Substitutions in a minibinder against a DUF2268 protein

The target is a DUF2268 domain-containing protein from Actinomycetes.

Target sequence: MGTPQLHLPTGSGRYDEDALAEVRAAFTRAVELTTPLIGLSDVDVAAIDAPDETIPGWGCGGYTYGPHSVLLALDPAVRIKPDRLLATLVHEFHHVMRERGPGCGSSLRERIVSEGLAMLFEEEVLGVASEFAHQAVEPEQIALAVAQLDQDPADESRWFFNAAEIPLWFGYTVGYQWARAYAATTSTKASQLVHTPADAITAAAEAR

Starting binder sequence: MRREVFNYISPANARRVLKQKGFSPEEQDELVRVYERLMERDPEKGKAVARLFFMLLLGEIDPDEFRRRVKELE

In silico complex, binder last:
């Protein structure tokens, strides 16, 4: 089992030693917190100078590209916020480990579940899920999503980012709610649900 | 691509953000109209305002900073 590796964005010269130290510290902390829970190993984290790949104002963005690769996009115009880096990495490490089993997938069902489990894992590890899990959502909106769970690929813009009748971050919030309810019912935690099939987690919402 | 996801906010979501951040209904209408005009006439400025809405939502800028930056783009 290989030690997780960090690759720092030194090429542009836009990150001073303090910024690089913050990224390294957040990576080290994320690995320390998650390894005992999910057996984290054999992953490369590439931190890159890519403001266009970040969430505006958040300062970073995390992307899992399979069972061994995490991209951590950084915006040099935004001061490094250790809590956000940590939350992002904890989130992506759950995705990484899920990619070694059922995968995060591309259907709406799989996308909601994989994001919801990662949000619940942030809560397990850090005591709180980030703001994306805590948006106001309505039963009618949830019913619309349930009706489209098998759509593949998911309409990412509609369900996760932006639509007239769907609140921002909807899929993160609903996924978190479903994952939390499942974890409570089964007396489990997100770290124990890494390989749980998406349809098991959506079953209660579909039965309604 | 990924950046383009944040280059747009629907008028409904823009209004929700303004309401959540305590803007009056009158200012909500005004700012949404400004955003819609910019998207139509000068899409690059419209995209910049869309990104400001996301920053406002996440608390990276407060309402006064949001007002100031939108006015600068007009």
């Amino acid at each position: 089992m290989g030690t997780p590796q960090l690759h720092l964005p030194t090429g542009s010269g836009r990150y001073d030693e303090d910024a690089l130290a913050e990224v390294r510290a957040a990576f080290t902390r994320a690995v320390e917190l998650t390894t005992p829970l999910i057996g984290l190993s054999d992953v490369d984290v590439a931190a890159i100078d890519a403001p266009d790949e970040t969430i505006p104002g958040w300062g970073c963005g995390g992307y899992t590209y399979g069972p061994h690769s995490v991209l951590l996009a950084l915006d040099p115009a935004v001061r490094i916020k250790p809590d956000r880096l940590l939350a992002t990495l904890v989130h992506e490490f759950h995705h990484v480990m899920r990619e070694r089993g059922p995968g995060c997938g591309s259907s709406l069902r799989e996308r909601i579940v994989s994001e919801g489990l990662a949000m619940l894992f942030e809560e397990e590890v850090l005591g709180v899920a980030s703001e994306f899990a805590h948006q106001a959502v309505e039963p009618e909106q949830i019913a619309l999503a349930v009706a489209q769970l098998d759509q593949d690929p998911a309409d990412e813009s509609r369900w996760f980012f932006n639509a007239a009748e769907i609140p921002l971050w909807f899929g993160y919030t609903v996924g978190y709610q479903w994952a939390r309810a499942y974890a409570a019912t089964t007396s489990t935690k997100a770290s124990q649900l890494v390989h749980t099939p998406a349809d098991a987690i959506t079953a209660a919402a579909e039965a309604r | 691509m990924r950046r383009e996801v944040f280059n747009y906010i629907s008028p409904a979501n823009a209004r929700r953000v303004l309401k959540q951040k305590g803007f009056s209904p009158e200012e909500q209408d005004e700012l949404v109209r400004v955003y819609e005009r910019l998207m139509e006439r000068d899409p690059e400025k419209g995209k910049a305002v869309a990104r400001l809405f996301f920053m406002l939502l996440l608390g990276e800028i407060d309402p006064d900073e949001f007002r100031r930056r939108v006015k600068e783009l007009e």

All structures and outcomes here are computed predictions about the interface, with nothing measured.

The first mutant has lysine in place of both Met39 and Glu40, in the binder's second helix, where neither keeps contact with the target. It ranks about the same, so the starting design remains the running best. The lysines also stay clear of the target, which probably explains why the added charge matters little.

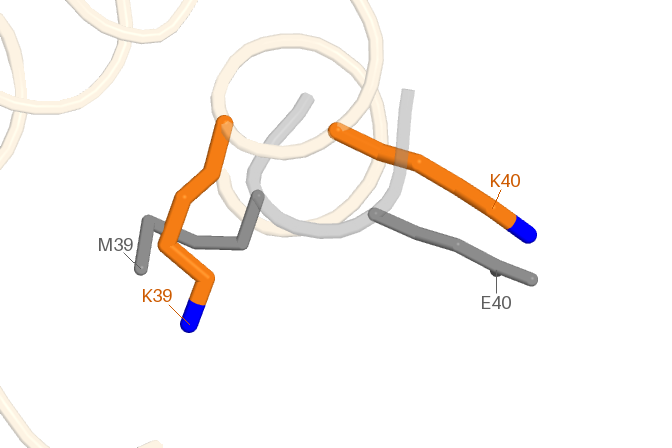
Lysine in place of Met39 and Glu40, with old side chains gray, new ones orange and no target residue (blue in close-ups) near enough to draw. Dashes in these pictures mark polar contacts in a single prediction; the text goes by what most predictions agree on, which may be fewer bonds.

Next come threonine in place of Ala12, which rests on target Ala164, and arginine in place of Glu60, which touches target Gly57 and forms salt bridges with Lys81 and Arg84. The modelled interaction gets weaker. No reliable pose emerges, but an arginine facing two positive residues is a plausible cause.

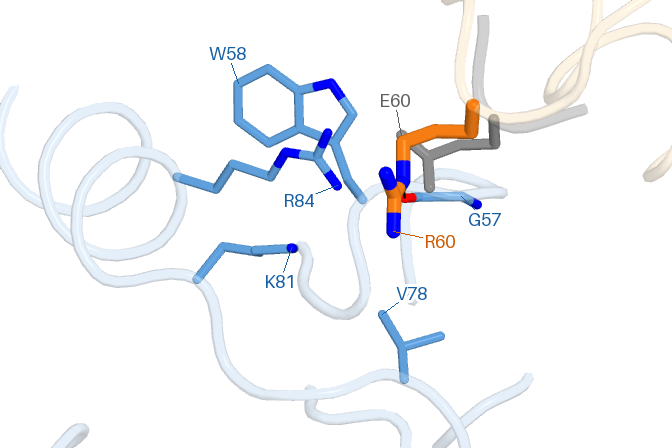
Arginine in place of Glu60, near target Gly57, Lys81 and Arg84.

Histidine in place of Ile9 is paired with isoleucine in place of Asn13. Both old residues touch target Leu168, and Asn13, in the first helix, also hydrogen-bonds to target Asn162 and the backbone of Ala163 and Ile166. This mutant ranks worse. Its placement is uncertain; isoleucine's inability to form side-chain hydrogen bonds may contribute.

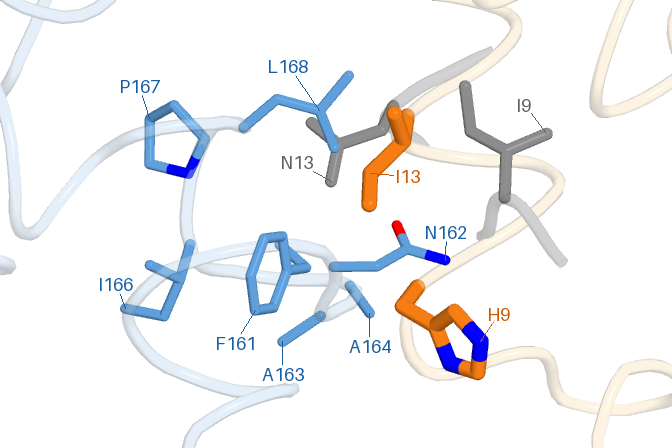
Histidine in place of Ile9 and isoleucine in place of Asn13, overlaid on the earlier pose near target Asn162 and Leu168.

Alanine in place of Phe6 comes with lysine in place of Arg16. Phe6, in the binder's N-terminal loop, lies against target Ile55 and Pro56, while Arg16 hydrogen-bonds to the backbone of target Ala164. The mutant is predicted to bind more weakly. It has no dependable pose, and the loss of either the ring or the arginine's bond could be responsible.

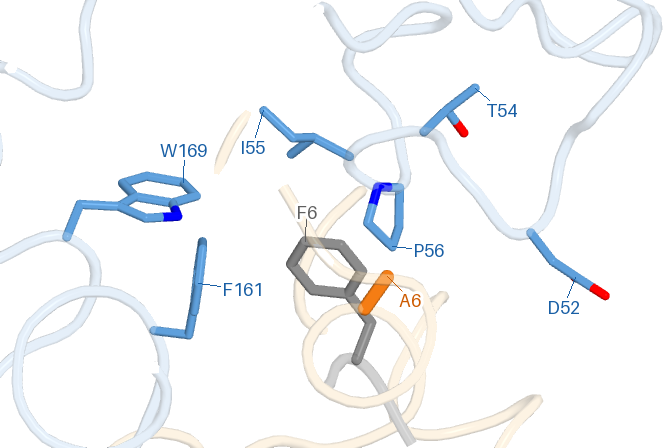
Alanine in place of Phe6, near target Ile55, Pro56, Phe161 and Trp169.

The next mutant carries proline in place of Arg2, which grazes target Asp52 and Glu53, and glutamine in place of Asn13, which bonds to the target loop around Asn162. The modelled interface improves greatly, and both substitutions enter the running best. The binder shifts: Pro2 lies against target Glu156 and Phe161, Met1 reaches target Tyr63, and Arg3 moves its salt bridge from target Asp52 to Glu53. Gln13 only brushes the target. Proline may stiffen the N-terminus while offering a nonpolar ring to target Phe161, though the two substitutions' effects cannot be separated.

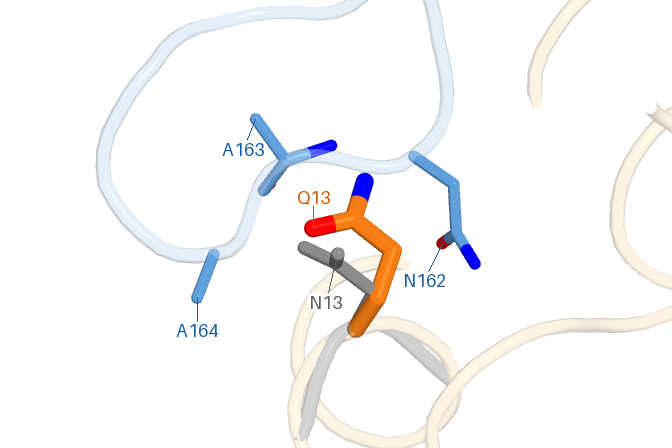
Glutamine in place of Asn13, near target Asn162, Ala163 and Ala164, with the old binder overlaid on the new pose.

Arginine in place of Asn7, which hydrogen-bonds to the backbone of target Asp52, is combined with tryptophan in place of Gln13, which skims target Asn162 to Ala164. The result is expected to be a much weaker binder. Its pose is unresolved, but the bulky side chains may fit poorly so close to the target backbone.

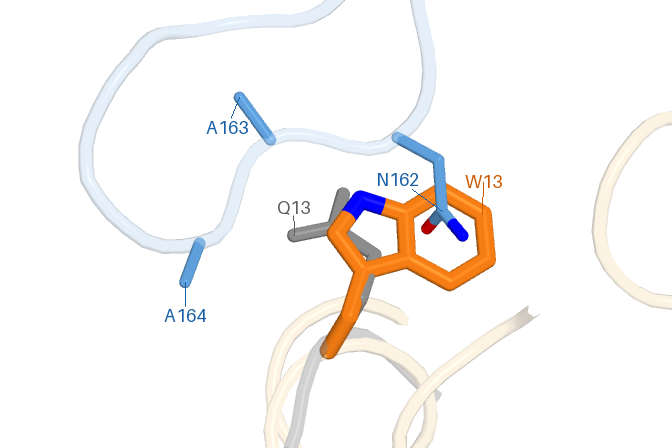
Tryptophan in place of Gln13, overlaid on the earlier pose near target Asn162, Ala163 and Ala164.

Valine goes in place of Phe6, now touching target Ile55, Pro56, Phe161 and Trp169, and proline in place of Leu58, which also touches that tryptophan. The modelled interface deteriorates sharply. With no trustworthy pose, the likely explanation is general: valine covers less nonpolar surface, and proline can distort the binder's third helix.

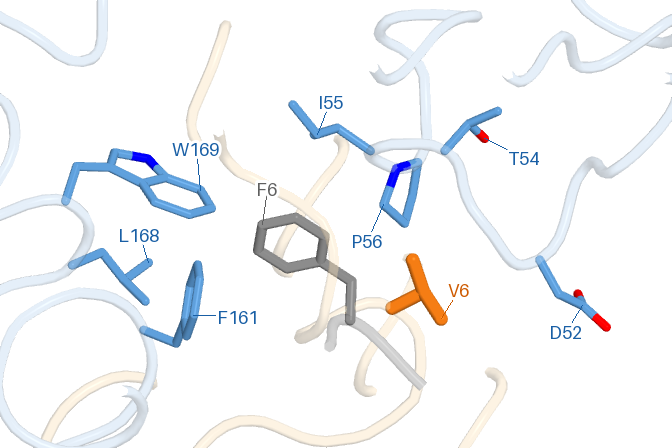
Valine in place of Phe6, among target Ile55, Pro56, Phe161 and Trp169.

Another mutant has valine in place of Glu4, which sits near the like-charged target Glu53, and aspartate in place of Arg51. From the third helix, Arg51 hydrogen-bonds to the backbone of target Pro51, Asp52 and Thr54 and to the Thr54 side chain, and leans on Pro56. The mutant ranks far worse. New contacts cannot be assigned, but aspartate cannot donate those bonds and would probably be repelled by target Asp52.

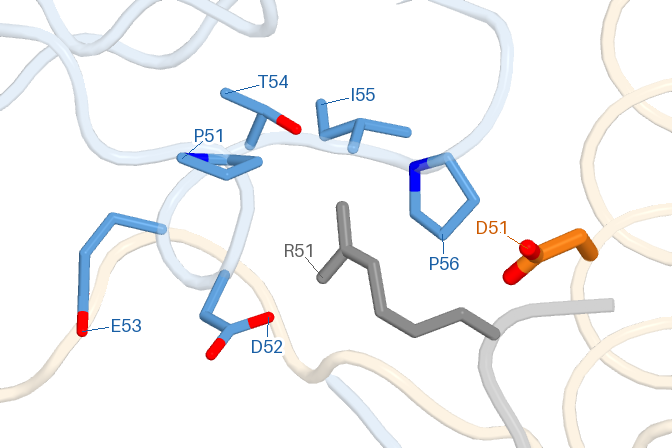
Aspartate in place of Arg51, beside target Pro51 through Pro56.

Lysine in place of Arg3 is tried with serine in place of Gln13. Arg3 lies against target Tyr63 and Leu71 and pairs with Glu53, whereas Gln13 makes only glancing contact. The modelled interaction gets weaker. Ser13 touches target Ala163, and Lys3 still touches target Glu53 but loses the salt bridge and the other packing. Positive charge alone may not replace arginine's broad, flat end.

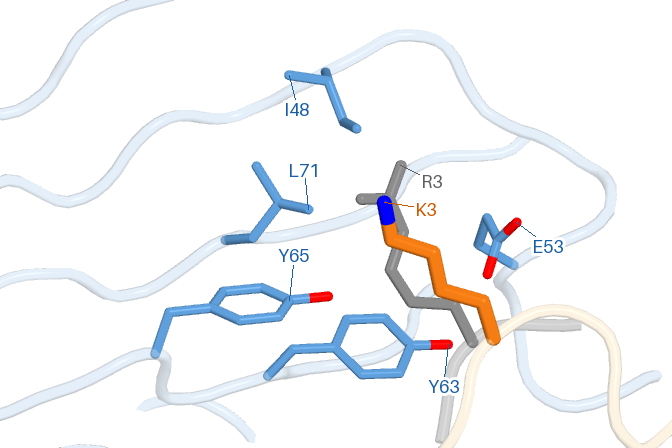
Lysine in place of Arg3, near target Glu53, Tyr63, Tyr65 and Leu71.

Next are leucine in place of Val5, which touches target Phe161, and asparagine in place of Ile9, which now has no lasting target contact. This mutant is predicted to bind far more weakly. It finds no clear pose; leucine might crowd the target, or asparagine might unsettle the binder's own loop.

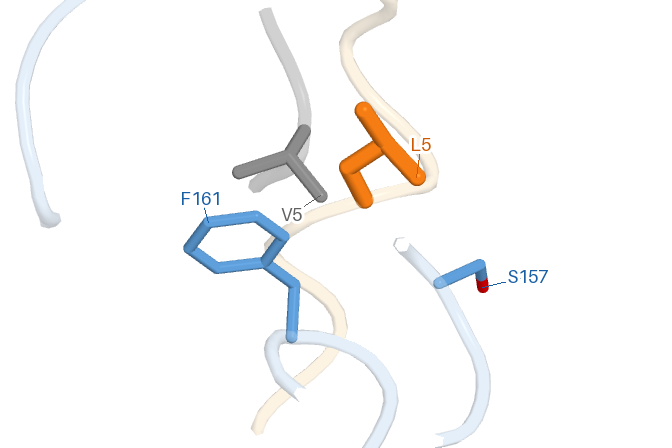
Leucine in place of Val5, near target Ser157 and Phe161.

In the third helix, isoleucine in place of Arg51 accompanies valine in place of Phe54. Arg51 bonds to the target backbone around Asp52, and Phe54 covers target Pro56 and Leu168. The modelled interaction gets much weaker. No pose is convincing, but lost hydrogen bonds, a lost ring and two β-branched residues in a helix could all contribute.

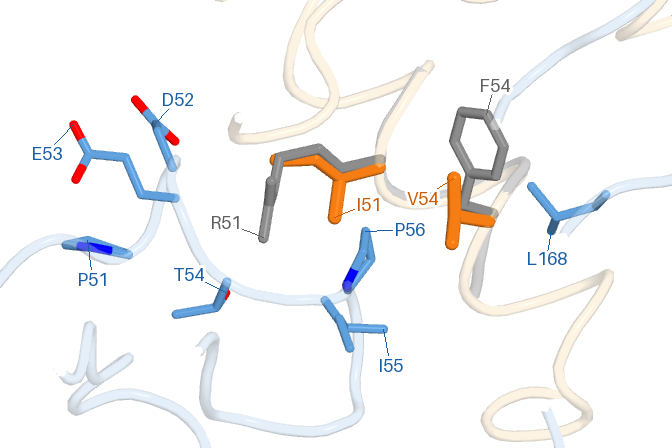
Isoleucine in place of Arg51 and valine in place of Phe54, overlaid on the earlier pose near target Asp52, Pro56 and Leu168.

The same positions, with the same contacts, then take leucine in place of Arg51 and histidine in place of Phe54. This pair ranks far worse than the running best, and its placement is unreliable. Since leucine suits helices, β-branching is unlikely to be the whole story; the loss of the original contacts fits both mutants.

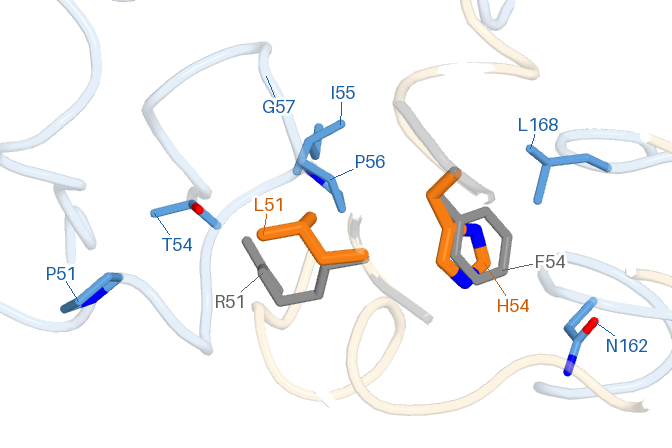
Leucine in place of Arg51 and histidine in place of Phe54, overlaid on the earlier pose near target Thr54, Pro56 and Leu168.

Alanine in place of Val5, which touches target Phe161, comes with arginine in place of Glu30, a second-helix residue without steady target contact. The mutant is predicted to bind more tightly and becomes the running best. Ala5 keeps its contact, and Arg30 gains none. Binder Met1 moves from target Tyr63 to Phe132 and Tyr172, and binder Phe6 trades target Phe161 for Phe132. The smaller alanine may let the loop settle differently, although a longer-range effect of Arg30's charge is possible.

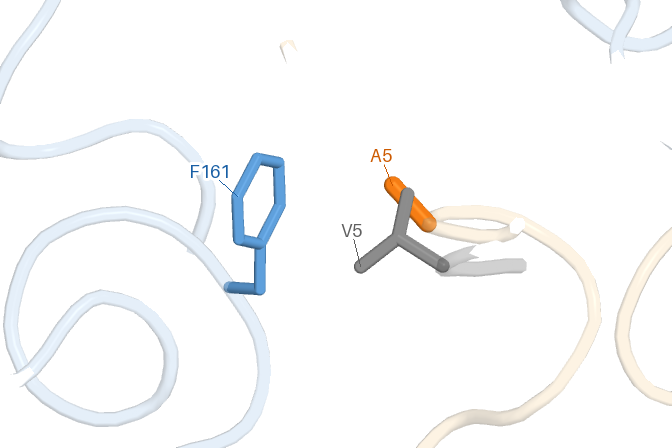
Alanine in place of Val5, beside target Phe161.

Valine in place of Phe6 is now paired with glutamine in place of Ser10. Phe6 touches target Ile55, Pro56, Phe132 and Trp169, while Ser10 just grazes target Asn162. The modelled interface deteriorates greatly. Gln10 adds a backbone hydrogen bond to target Asn162 and some packing, but Val6 reaches only target Ile55 and Pro56, and binder Met1 and Pro2 leave target Phe161. Every mutant lacking Phe6 has lost ground, which suggests that its ring matters.

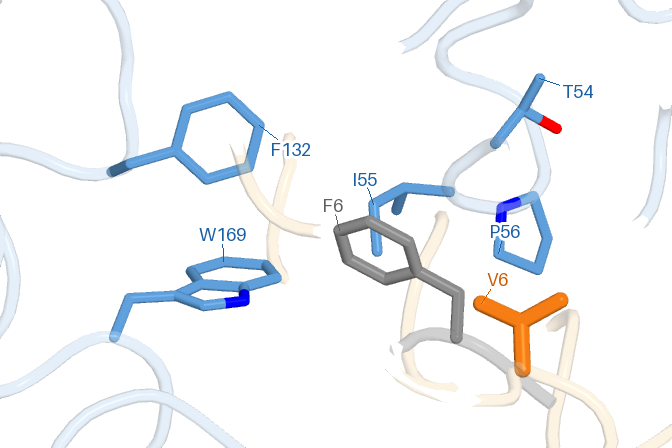
Valine in place of Phe6, near target Ile55, Pro56, Phe132 and Trp169.

Aspartate goes in place of both Glu4, near target Glu53, and Arg16, which bonds to the backbone of target Ala164. A much weaker binder is expected. Asp4 has no steady contact, Asp16 touches target Ala164 without the hydrogen bond, and binder Met1 and Phe6 lose target Phe132. A negative charge may be unwelcome against that stretch of target backbone.

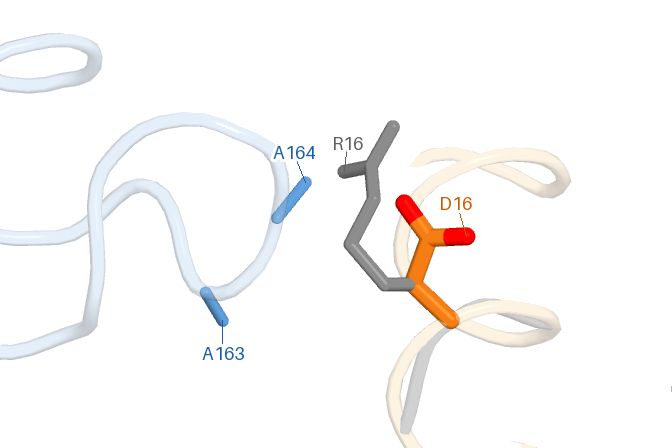
Aspartate in place of Arg16, near target Ala163 and Ala164, with the old binder overlaid on the new pose.

Tyrosine in place of Met1, which touches target Phe132, Phe161 and Tyr172, is tried with glycine in place of Ala5, another neighbour of target Phe161. Predicted binding is essentially unchanged, and the running best stays. Tyr1 lies among target residues including Trp58, His91 and Met119, and hydrogen-bonds to target Gly62, Glu92, Glu122 and Ser130. Gly5 only brushes target Asn162, however, and binder Asn7 and Lys47 lose contacts with target Asp52. Gains and losses may cancel.

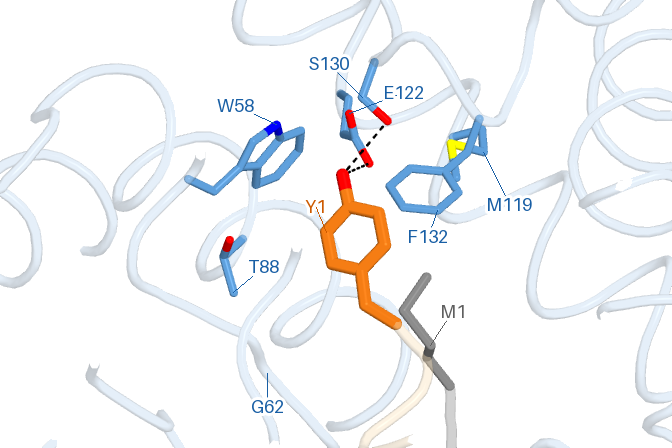
Tyrosine in place of Met1, among target Trp58, Gly62, Glu122, Ser130 and Phe132.

Aspartate in place of Ser10, which lightly touches target Asn162, is combined with tyrosine in place of Phe54, which rests on target Pro56, Leu168 and Trp169. The modelled interaction gets stronger, and both are carried into the running best. Tyr54 keeps the same partners, while Asp10 bonds through its backbone to target Asn162 and touches Ala164. That anchoring may help, but Gln10 made similar contacts in a mutant that ranked far worse, and neither substitution is tested alone.

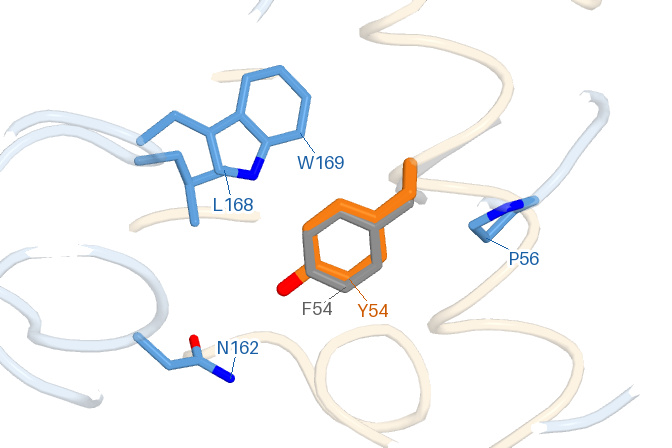
Tyrosine in place of Phe54, near target Pro56, Asn162, Leu168 and Trp169.

Aspartate in place of Glu4, still near target Glu53, comes with methionine in place of Arg16, still bonded to target Ala164. The mutant ranks about level and is not kept. Neither new residue holds a target contact, but binder Gln13 picks up a bond to the backbone of target Ala164, perhaps compensating. Asp4 appears tolerable here, which points to Asp16 in the earlier large loss, although the backgrounds differ.

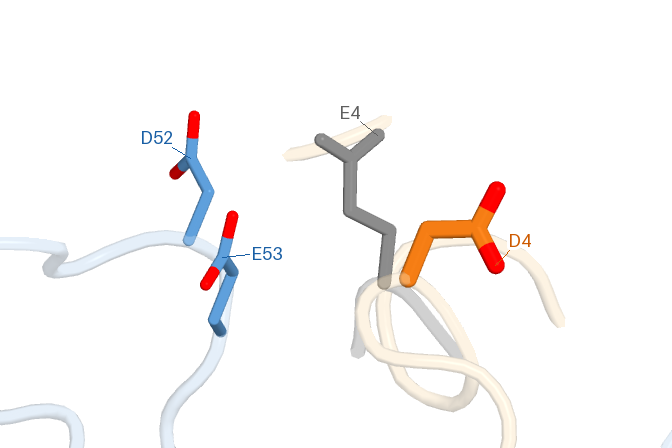
Aspartate in place of Glu4, near target Asp52 and Glu53.

The overall best carries Pro2, Ala5, Asp10, Gln13, Arg30 and Tyr54. It is predicted to bind far more tightly than the start, and its interface is modelled with confidence.

Final binder sequence: MPREAFNYIDPAQARRVLKQKGFSPEEQDRLVRVYERLMERDPEKGKAVARLFYMLLLGEIDPDEFRRRVKELE

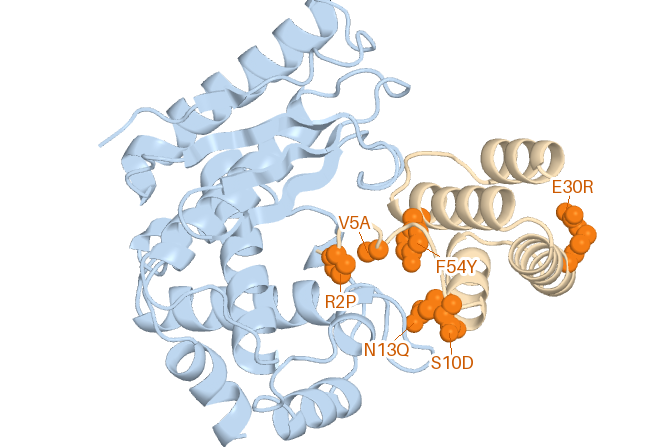
The final complex, with the target pale blue, the binder pale orange and side chains that differ from the start as orange spheres.

The predictions favor a binder whose N-terminal loop and third helix cover the target's nonpolar surface, though paired substitutions make each preference an inference. In the loop, they favor Met1, Pro2 and a small Ala5 against target Phe161, and a ring at position 6 spanning target Ile55, Pro56, Phe132 and Trp169. In the helix, they favor tyrosine or phenylalanine at 54, with Leu57 and Leu58 beside target Trp169.

Around this surface, the favored polar groups are arginine at 3 for target Glu53 and Tyr63, arginine at 51 for the target backbone around Asp52, and glutamate at 60 for target Lys81 and Arg84. Binder Asp10, Gln13 and Arg16 hydrogen-bond to the target loop from Asn162 to Ile166, with some latitude at 16.

The predictions disfavor mutants that shrink position 6 or 54, replace Arg3 or Arg51, or put a positive charge at 60, aspartate at 16, a bulky nonpolar residue at 13 or proline at 58. Extra contacts at one position bring no assured gain when others are lost.